Q: How can a binder grip a surface where helices meet a strand, mixing greasy side chains, charges and backbone groups that need hydrogen bonds? The target is the cell division protein BolA from a gammaproteobacterium, and the binder is a 72-residue minibinder.

Target: MEAEALKARLKSDLSAESVDVSLDGDRAAINVVAAVFEGLSRVKRQQMVYRYLNNEITSGAIHAVTISAKAPSER

Starting binder: SLKKIVELFEKYVEKNDTVEFPPLMSLAFPVLTALEETGDEEKALEYLKNQGITEEILKRLEETLLKKIENN

Here is the predicted structure of the unmutated complex.
């Protein structure tokens, strides 16, 4: 999966204010700022992002994921 | 138990500013989803089994989470 494609999908599906995706070998770092995260637990927010990487992680293409998911008020 | 897995995962996530999910620990997200969707641990186990997440894998996940919590 390409980083720009993942970024665009996250931005569109979550109506995110900002998205940053970095794919470095088998590691992924994802930063999302979206109003949908307001009032949600940290685990729930990460769950909403993780679903877009599920296949890559279960296949072994991505070994580790770092997720930062914040509401705009939390920047 | 599945509820224990979720409890440990939530503690791990809350303790760490940057959360890294190795493939095994990322399976905690499907476990959380299964409990939310079914509302019942036995039904959640069937849901996970249909996705290829076996009880053996869940045991390993719980053990891994316990080690992470104990080391923190």
């Amino acid at each position: 999966m390409e980083a720009e494609a993942l970024k665009a999908r996250l931005k569109s599906d979550l109506s995110a204010e900002s998205v940053d995706v970095s794919l470095d070998g088998d590691r992924a770092a994802i930063n999302v700022v979206a109003a949908v995260f307001e009032g949600l637990s940290r685990v729930k927010r990460q769950q909403m992002v993780y679903r877009y990487l599920n296949n890559e992680i279960t296949s072994g293409a991505i070994h580790a994921v770092t997720i930062s998911a914040k509401a705009p008020s939390e920047r | 138990s599945l509820k224990k897995i979720v409890e440990l995962f939530e503690k791990y996530v809350e303790k760490n500013d940057t959360v890294e999910f190795p493939p095994l620990m990322s399976l905690a997200f499907p476990v959380l989803t299964a409990l939310e969707e079914t509302g019942d641990e036995e039904k959640a186990l069937e849901y996970l089994k249909n996705q290829g997440i076996t009880e053996e894998i869940l045991k390993r996940l719980e053990e891994t989470l316990l080690k992470k919590i104990e080391n923190n």

A: It has to match both shape and polarity. All structures and binding changes here are computed, with none measured. Swaps are in the binder, and the partners they touch are the target's. Each candidate is built on, and compared with, the best design so far, called the reference.

Q: What do E20T in the binder's strand and P22D in the following loop do?

A: The start has no reliable placement, so the old contacts are unknown. This candidate is far more likely to bind, by the model, and becomes the reference. T20 lies against the target's T66 and hydrogen-bonds to it, while D22 grazes I57, H63 and A64. Threonine suits strands, which may help, though the swaps share the credit.

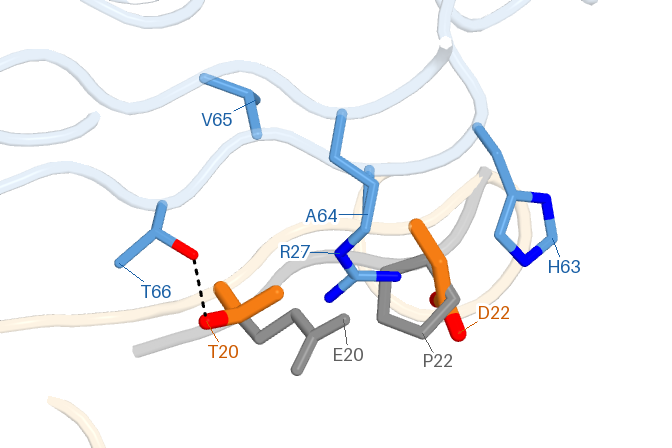
E20T and P22D near the target's H63, A64, V65 and T66, with old side chains gray, new ones orange and target residues blue. Throughout, dashed lines are the polar contacts of just the one model drawn; the description keeps to bonds found in a majority of the models.

Q: And F21L with L65I?

A: The strand's F21 touches the target's Q46, Y50 and I67, and its backbone bonds to V65. The binder's helical L65 has no lasting contact. The modelled interaction gets much weaker. L21 keeps the backbone bond and touches Y50 and V65, but loses Q46 and I67. Leucine probably underfills the ring's space.

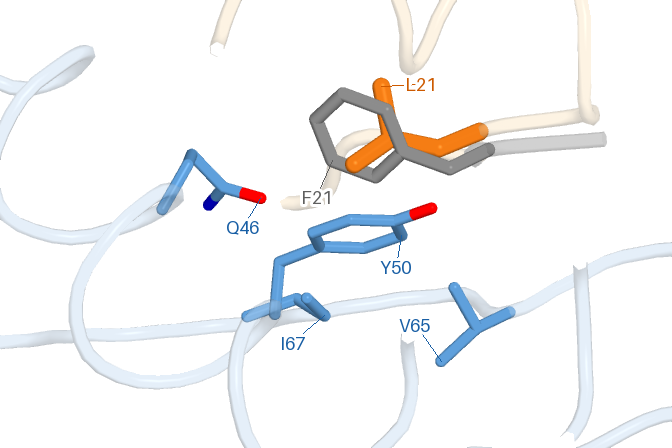
F21L beside the target's Q46, Y50, V65 and I67.

Q: What about E10L with F21V?

A: E10, in the first helix, rests on the target's V43, and F21 spans Q46, Y50 and I67. Binding is far less likely, by the model. L10 still meets V43, but V21 keeps only Y50 and the backbone bond, again suggesting too little bulk.

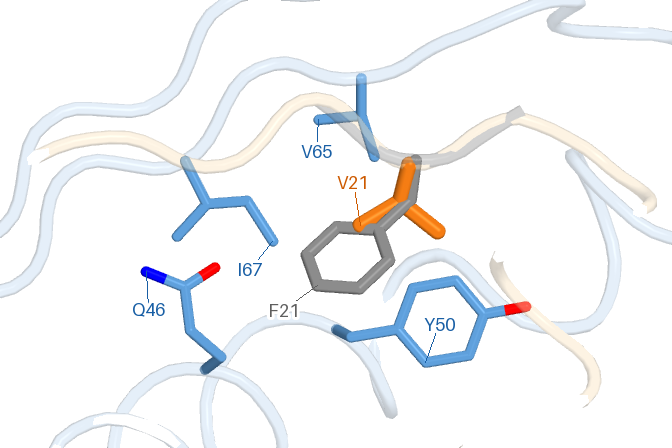
F21V with the target's Q46, Y50, V65 and I67.

Q: How do F9Q and E10K fare?

A: Both old residues lean on the target's V43. The modelled interaction weakens sharply. Both replacements still reach it, but the binder's V13 leaves R42 and V43 for Q46. Glutamine may cover a greasy valine poorly, or the charge reversal may matter.

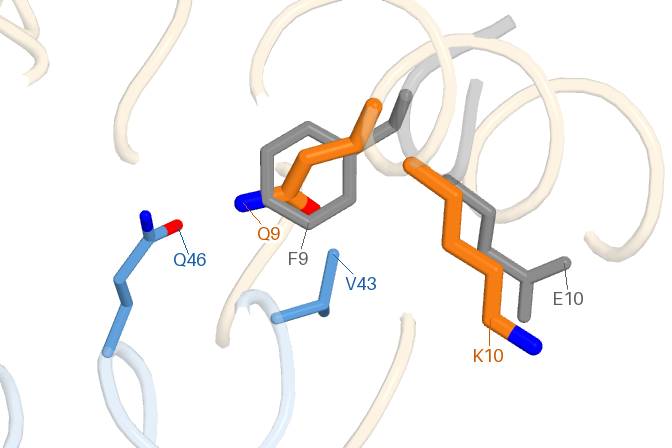
F9Q and E10K near the target's V43 and Q46.

Q: What happens with K3R and K15A?

A: Neither first-helix lysine holds a steady contact. The modelled interaction gets stronger, and both swaps join the reference. R3 makes no lasting contact and A15 only brushes the target's R42, but the binder's E14 and N16 gain hydrogen bonds with R42. Removing a positive charge near that arginine may help indirectly.

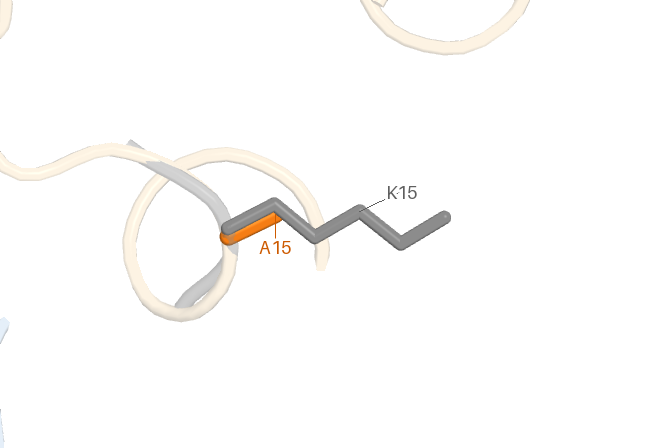
K15A, with no target residue close enough to draw.

Q: And V13L with D17E?

A: V13, in the first helix, nestles against the target's R42 and V43. The loop's D17 forms a salt bridge with R42 and touches K70. The candidate is much less likely to bind, by the model. L13 additionally reaches Q46, and E17's bridge goes to K70 instead. The longer side chains may disturb the fit around R42.

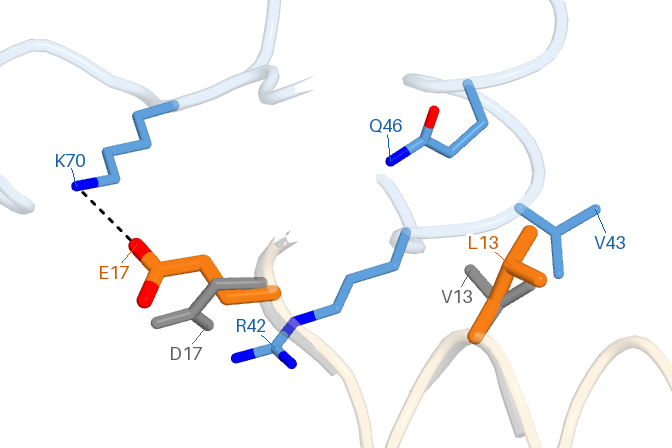
D17E and V13L among the target's R42, V43, Q46 and K70.

Q: What of E10L with F21L?

A: E10 meets the target's V43, and F21 meets Q46, Y50 and I67. The modelled interaction is far weaker. L10 retains V43, while L21 gives up Q46 and I67, the likelier cause.

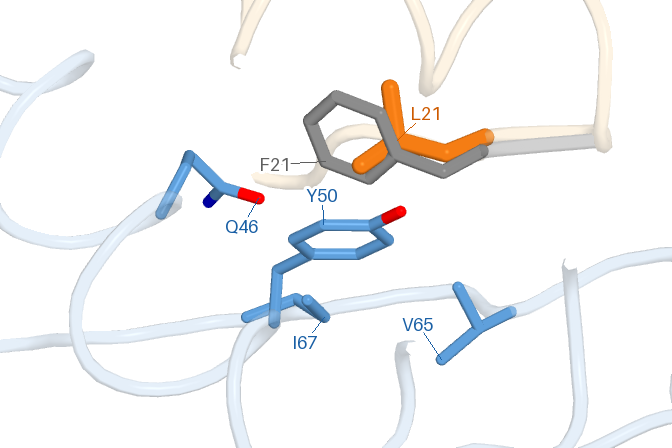
F21L facing the target's Q46, Y50, V65 and I67.

Q: How about S26A and L32R in the second helix?

A: S26 touches and hydrogen-bonds to the target's Y50, and L32 skims V43. By the model, this candidate is more likely to bind, so it becomes the reference. A26 stays against Y50 without the bond, and R32 settles onto V43. Alanine favors helices and arginine's long stem can cover a valine, so either could contribute.

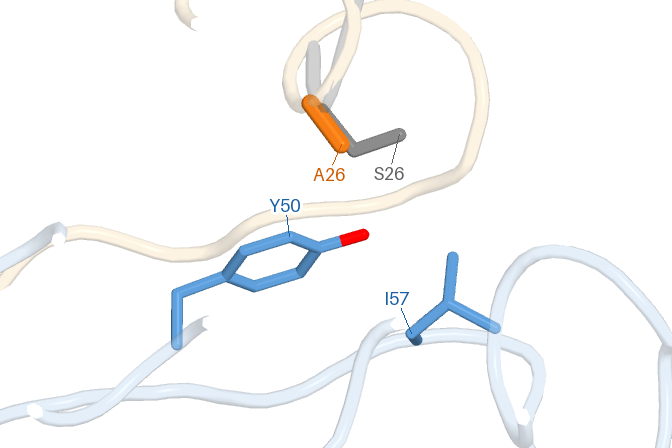
S26A near the target's Y50 and I57.

Q: What follows from F21L with P23A?

A: F21 bridges the target's Q46, Y50 and I67, and P23, starting the second helix, sits on I57. The modelled interaction gets much weaker. L21's side chain keeps only Y50, and A23 just grazes I57 and H63. Both probably leave gaps.

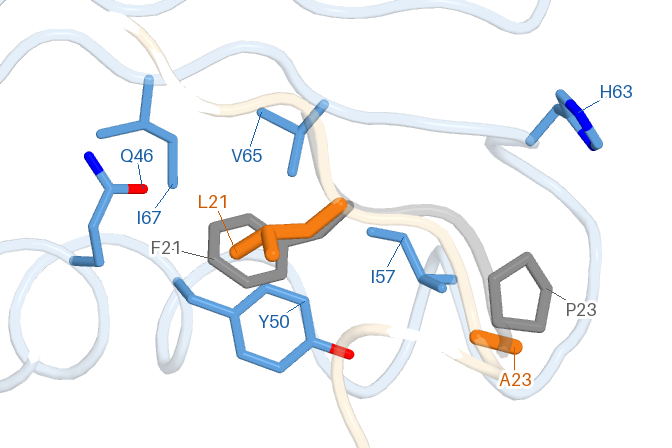
F21L and P23A with the target's Q46, Y50, I57, H63, V65 and I67.

Q: And V13Y with D22N?

A: V13 fits against the target's R42 and V43, while D22 lightly touches I57, H63 and A64. Binding becomes far less likely, by the model. No reliable placement remains, so contacts offer no explanation, though tyrosine may be too bulky.

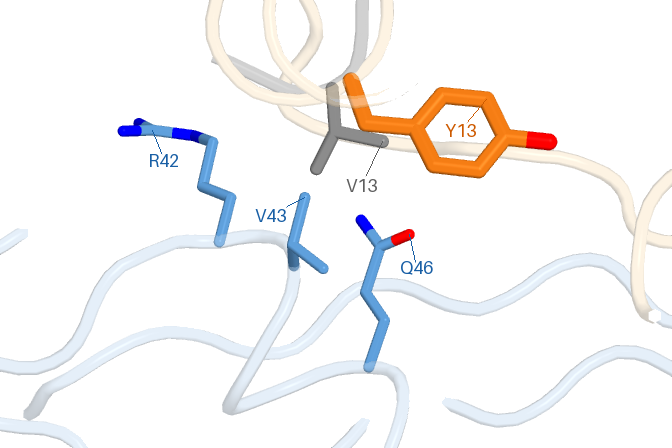
V13Y by the target's R42, V43 and Q46.

Q: What do N16R and A26S do?

A: The loop's N16 brushes the target's R42, and A26 lies on Y50. The modelled interaction is about the same, and the reference stands. R16 also only brushes R42, and S26 restores the hydrogen bond to Y50. That bond seems to add little, unless the swaps offset each other.

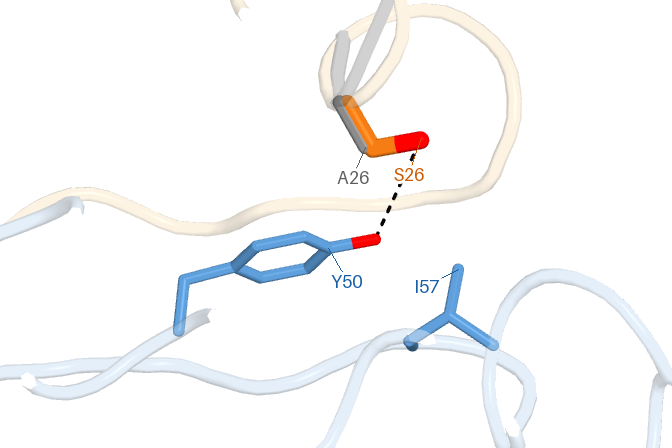
A26S beside the target's Y50 and I57.

Q: What about V13R with F29H?

A: V13 contacts the target's R42 and V43, and F29, in the second helix, covers Q46, Q47 and Y50. The candidate is far less likely to bind, by the model, and has no dependable placement. Arginine might repel R42, and histidine offers a smaller, more polar ring.

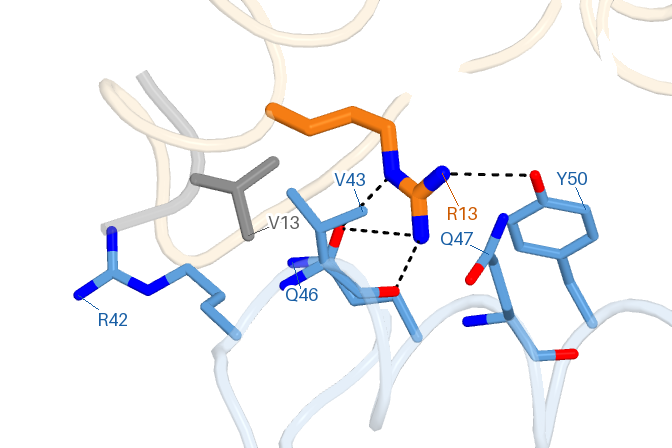
V13R with the target's R42, V43, Q46, Q47 and Y50.

Q: And V13A with E14D?

A: V13 touches the target's R42 and V43, while E14 lies along R42 and hydrogen-bonds to it through its backbone. The modelled interaction gets weaker. A13 only skims R42, V43 and Q46, and D14 hardly reaches R42. Both seem too short.

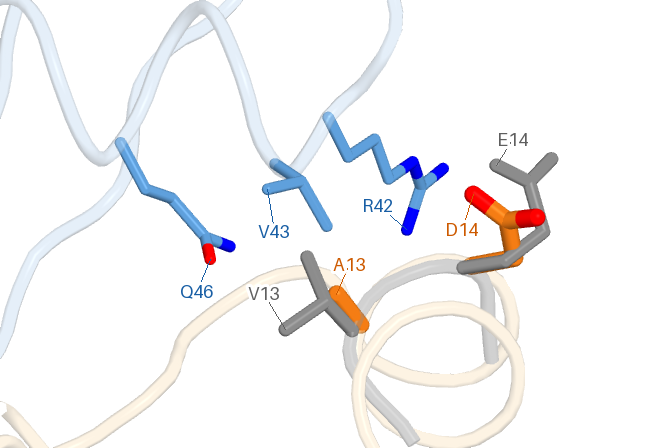
V13A and E14D near the target's R42, V43 and Q46.

Q: How do V13W and R32N fare?

A: Both old residues touch the target's V43, and V13 also meets R42. By the model, binding is much less likely. N32 keeps V43, but W13 leaves it, contacting R42, Q46 and A69. The binder's E14 and D17 lose their bonds to R42, perhaps displaced by the large ring.

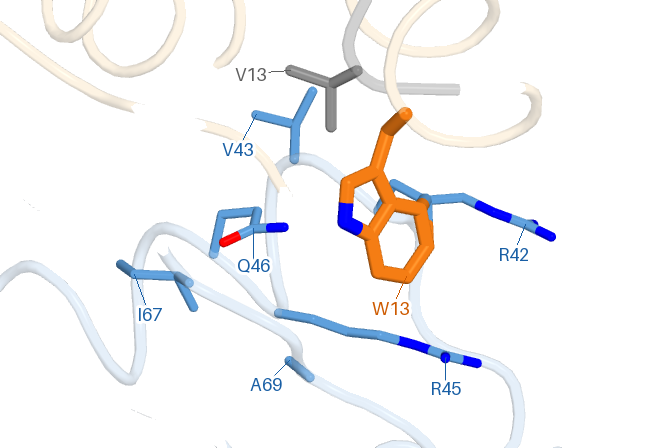
V13W among the target's R42, V43, R45, Q46, I67 and A69.

Q: What happens with V19F and P23H?

A: The strand's V19 touches the target's Q46 and pairs backbones with I67, and P23 rests on I57. The modelled interaction weakens greatly. F19 keeps both contacts and H23 hydrogen-bonds to I57's backbone, but the binder's F21 loses Y50 and F9 loses V43. Extra bulk may unseat these neighbors.

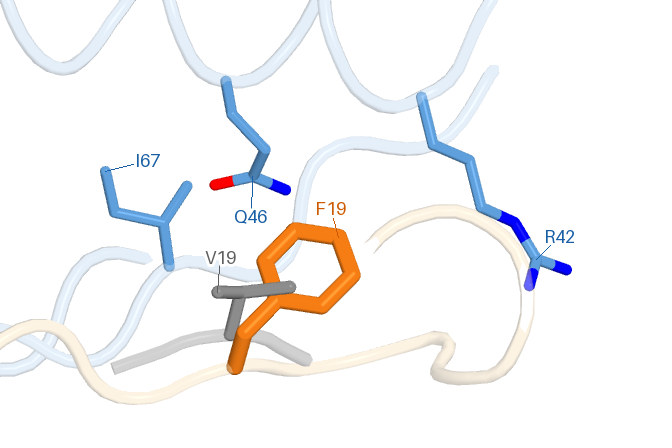
V19F near the target's R42, Q46 and I67.

Q: And V19Q with F29I?

A: Both old residues meet the target's Q46, with F29 also covering Q47 and Y50. The candidate is far less likely to bind, by the model. The binder shifts, Q19 keeps its backbone bond to I67 but turns to S68, and neither replacement touches Q46. Snug packing around that glutamine probably matters.

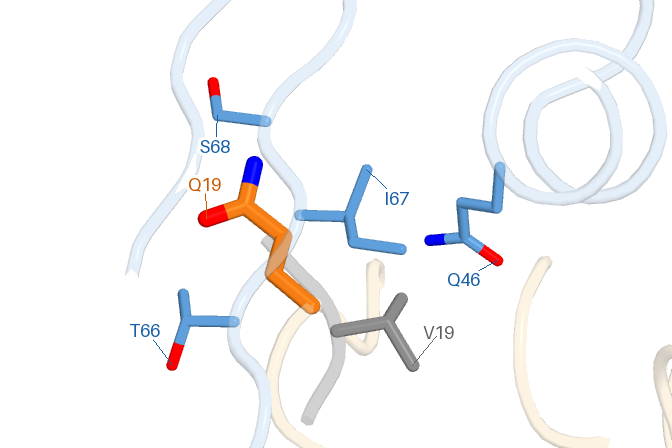
V19Q with the target's Q46, T66, I67 and S68.

Q: What about E10H with F21L?

A: E10 rests on the target's V43, and F21 reaches Q46, Y50 and I67. The modelled interaction gets far weaker. H10 keeps V43, while L21 again loses Q46 and I67. The missing ring is the common thread, although it is never removed alone.

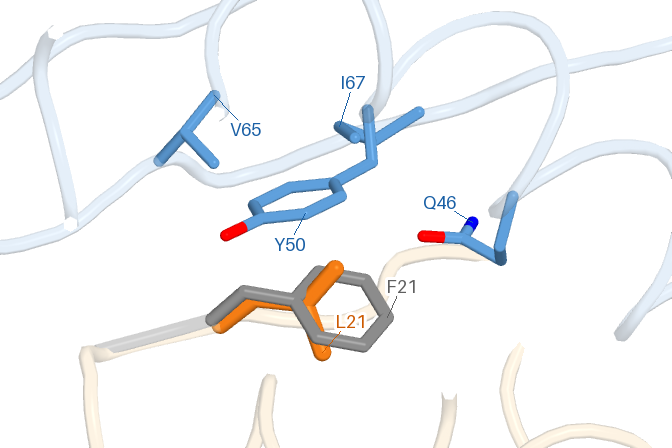
F21L next to the target's Q46, Y50, V65 and I67.

Q: Which design comes out best?

A: The reference carrying K3R, K15A, E20T, P22D, S26A and L32R. By the model, it is far more likely to bind than the start, and its interface is confidently predicted.

Final binder: SLRKIVELFEKYVEANDTVTFDPLMALAFPVRTALEETGDEEKALEYLKNQGITEEILKRLEETLLKKIENN

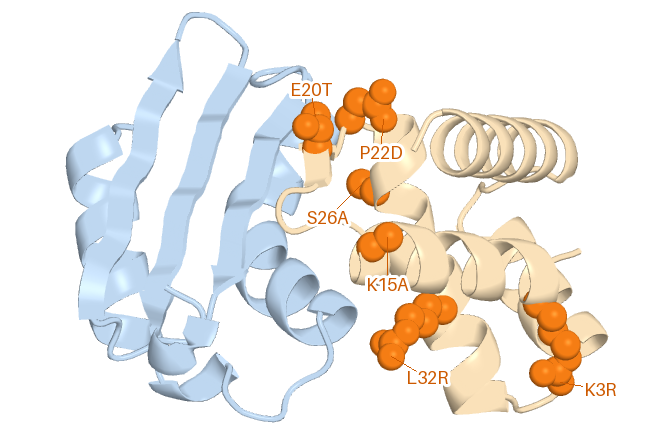
The final complex, with the target pale blue, the binder pale orange and side chains that differ from the start as orange spheres.

Q: What does this target want from a binder?

A: The predictions favor a strand that pairs with the target's V65 and I67 backbone, with compact V19 against Q46 and T20 bonding to T66. They favor aromatic rings at binder positions 21 and 29, over Q46 and Y50, with P23 on I57 and a small residue at 26. Binder F9, E10, V13 and R32 surround the target's V43, while E14 and D17 engage R42.

They argue against shrinking the rings, enlarging position 19, or putting anything much larger or smaller than valine at 13. Since swaps come in pairs, these preferences are inferences, best supported at positions 13 and 21.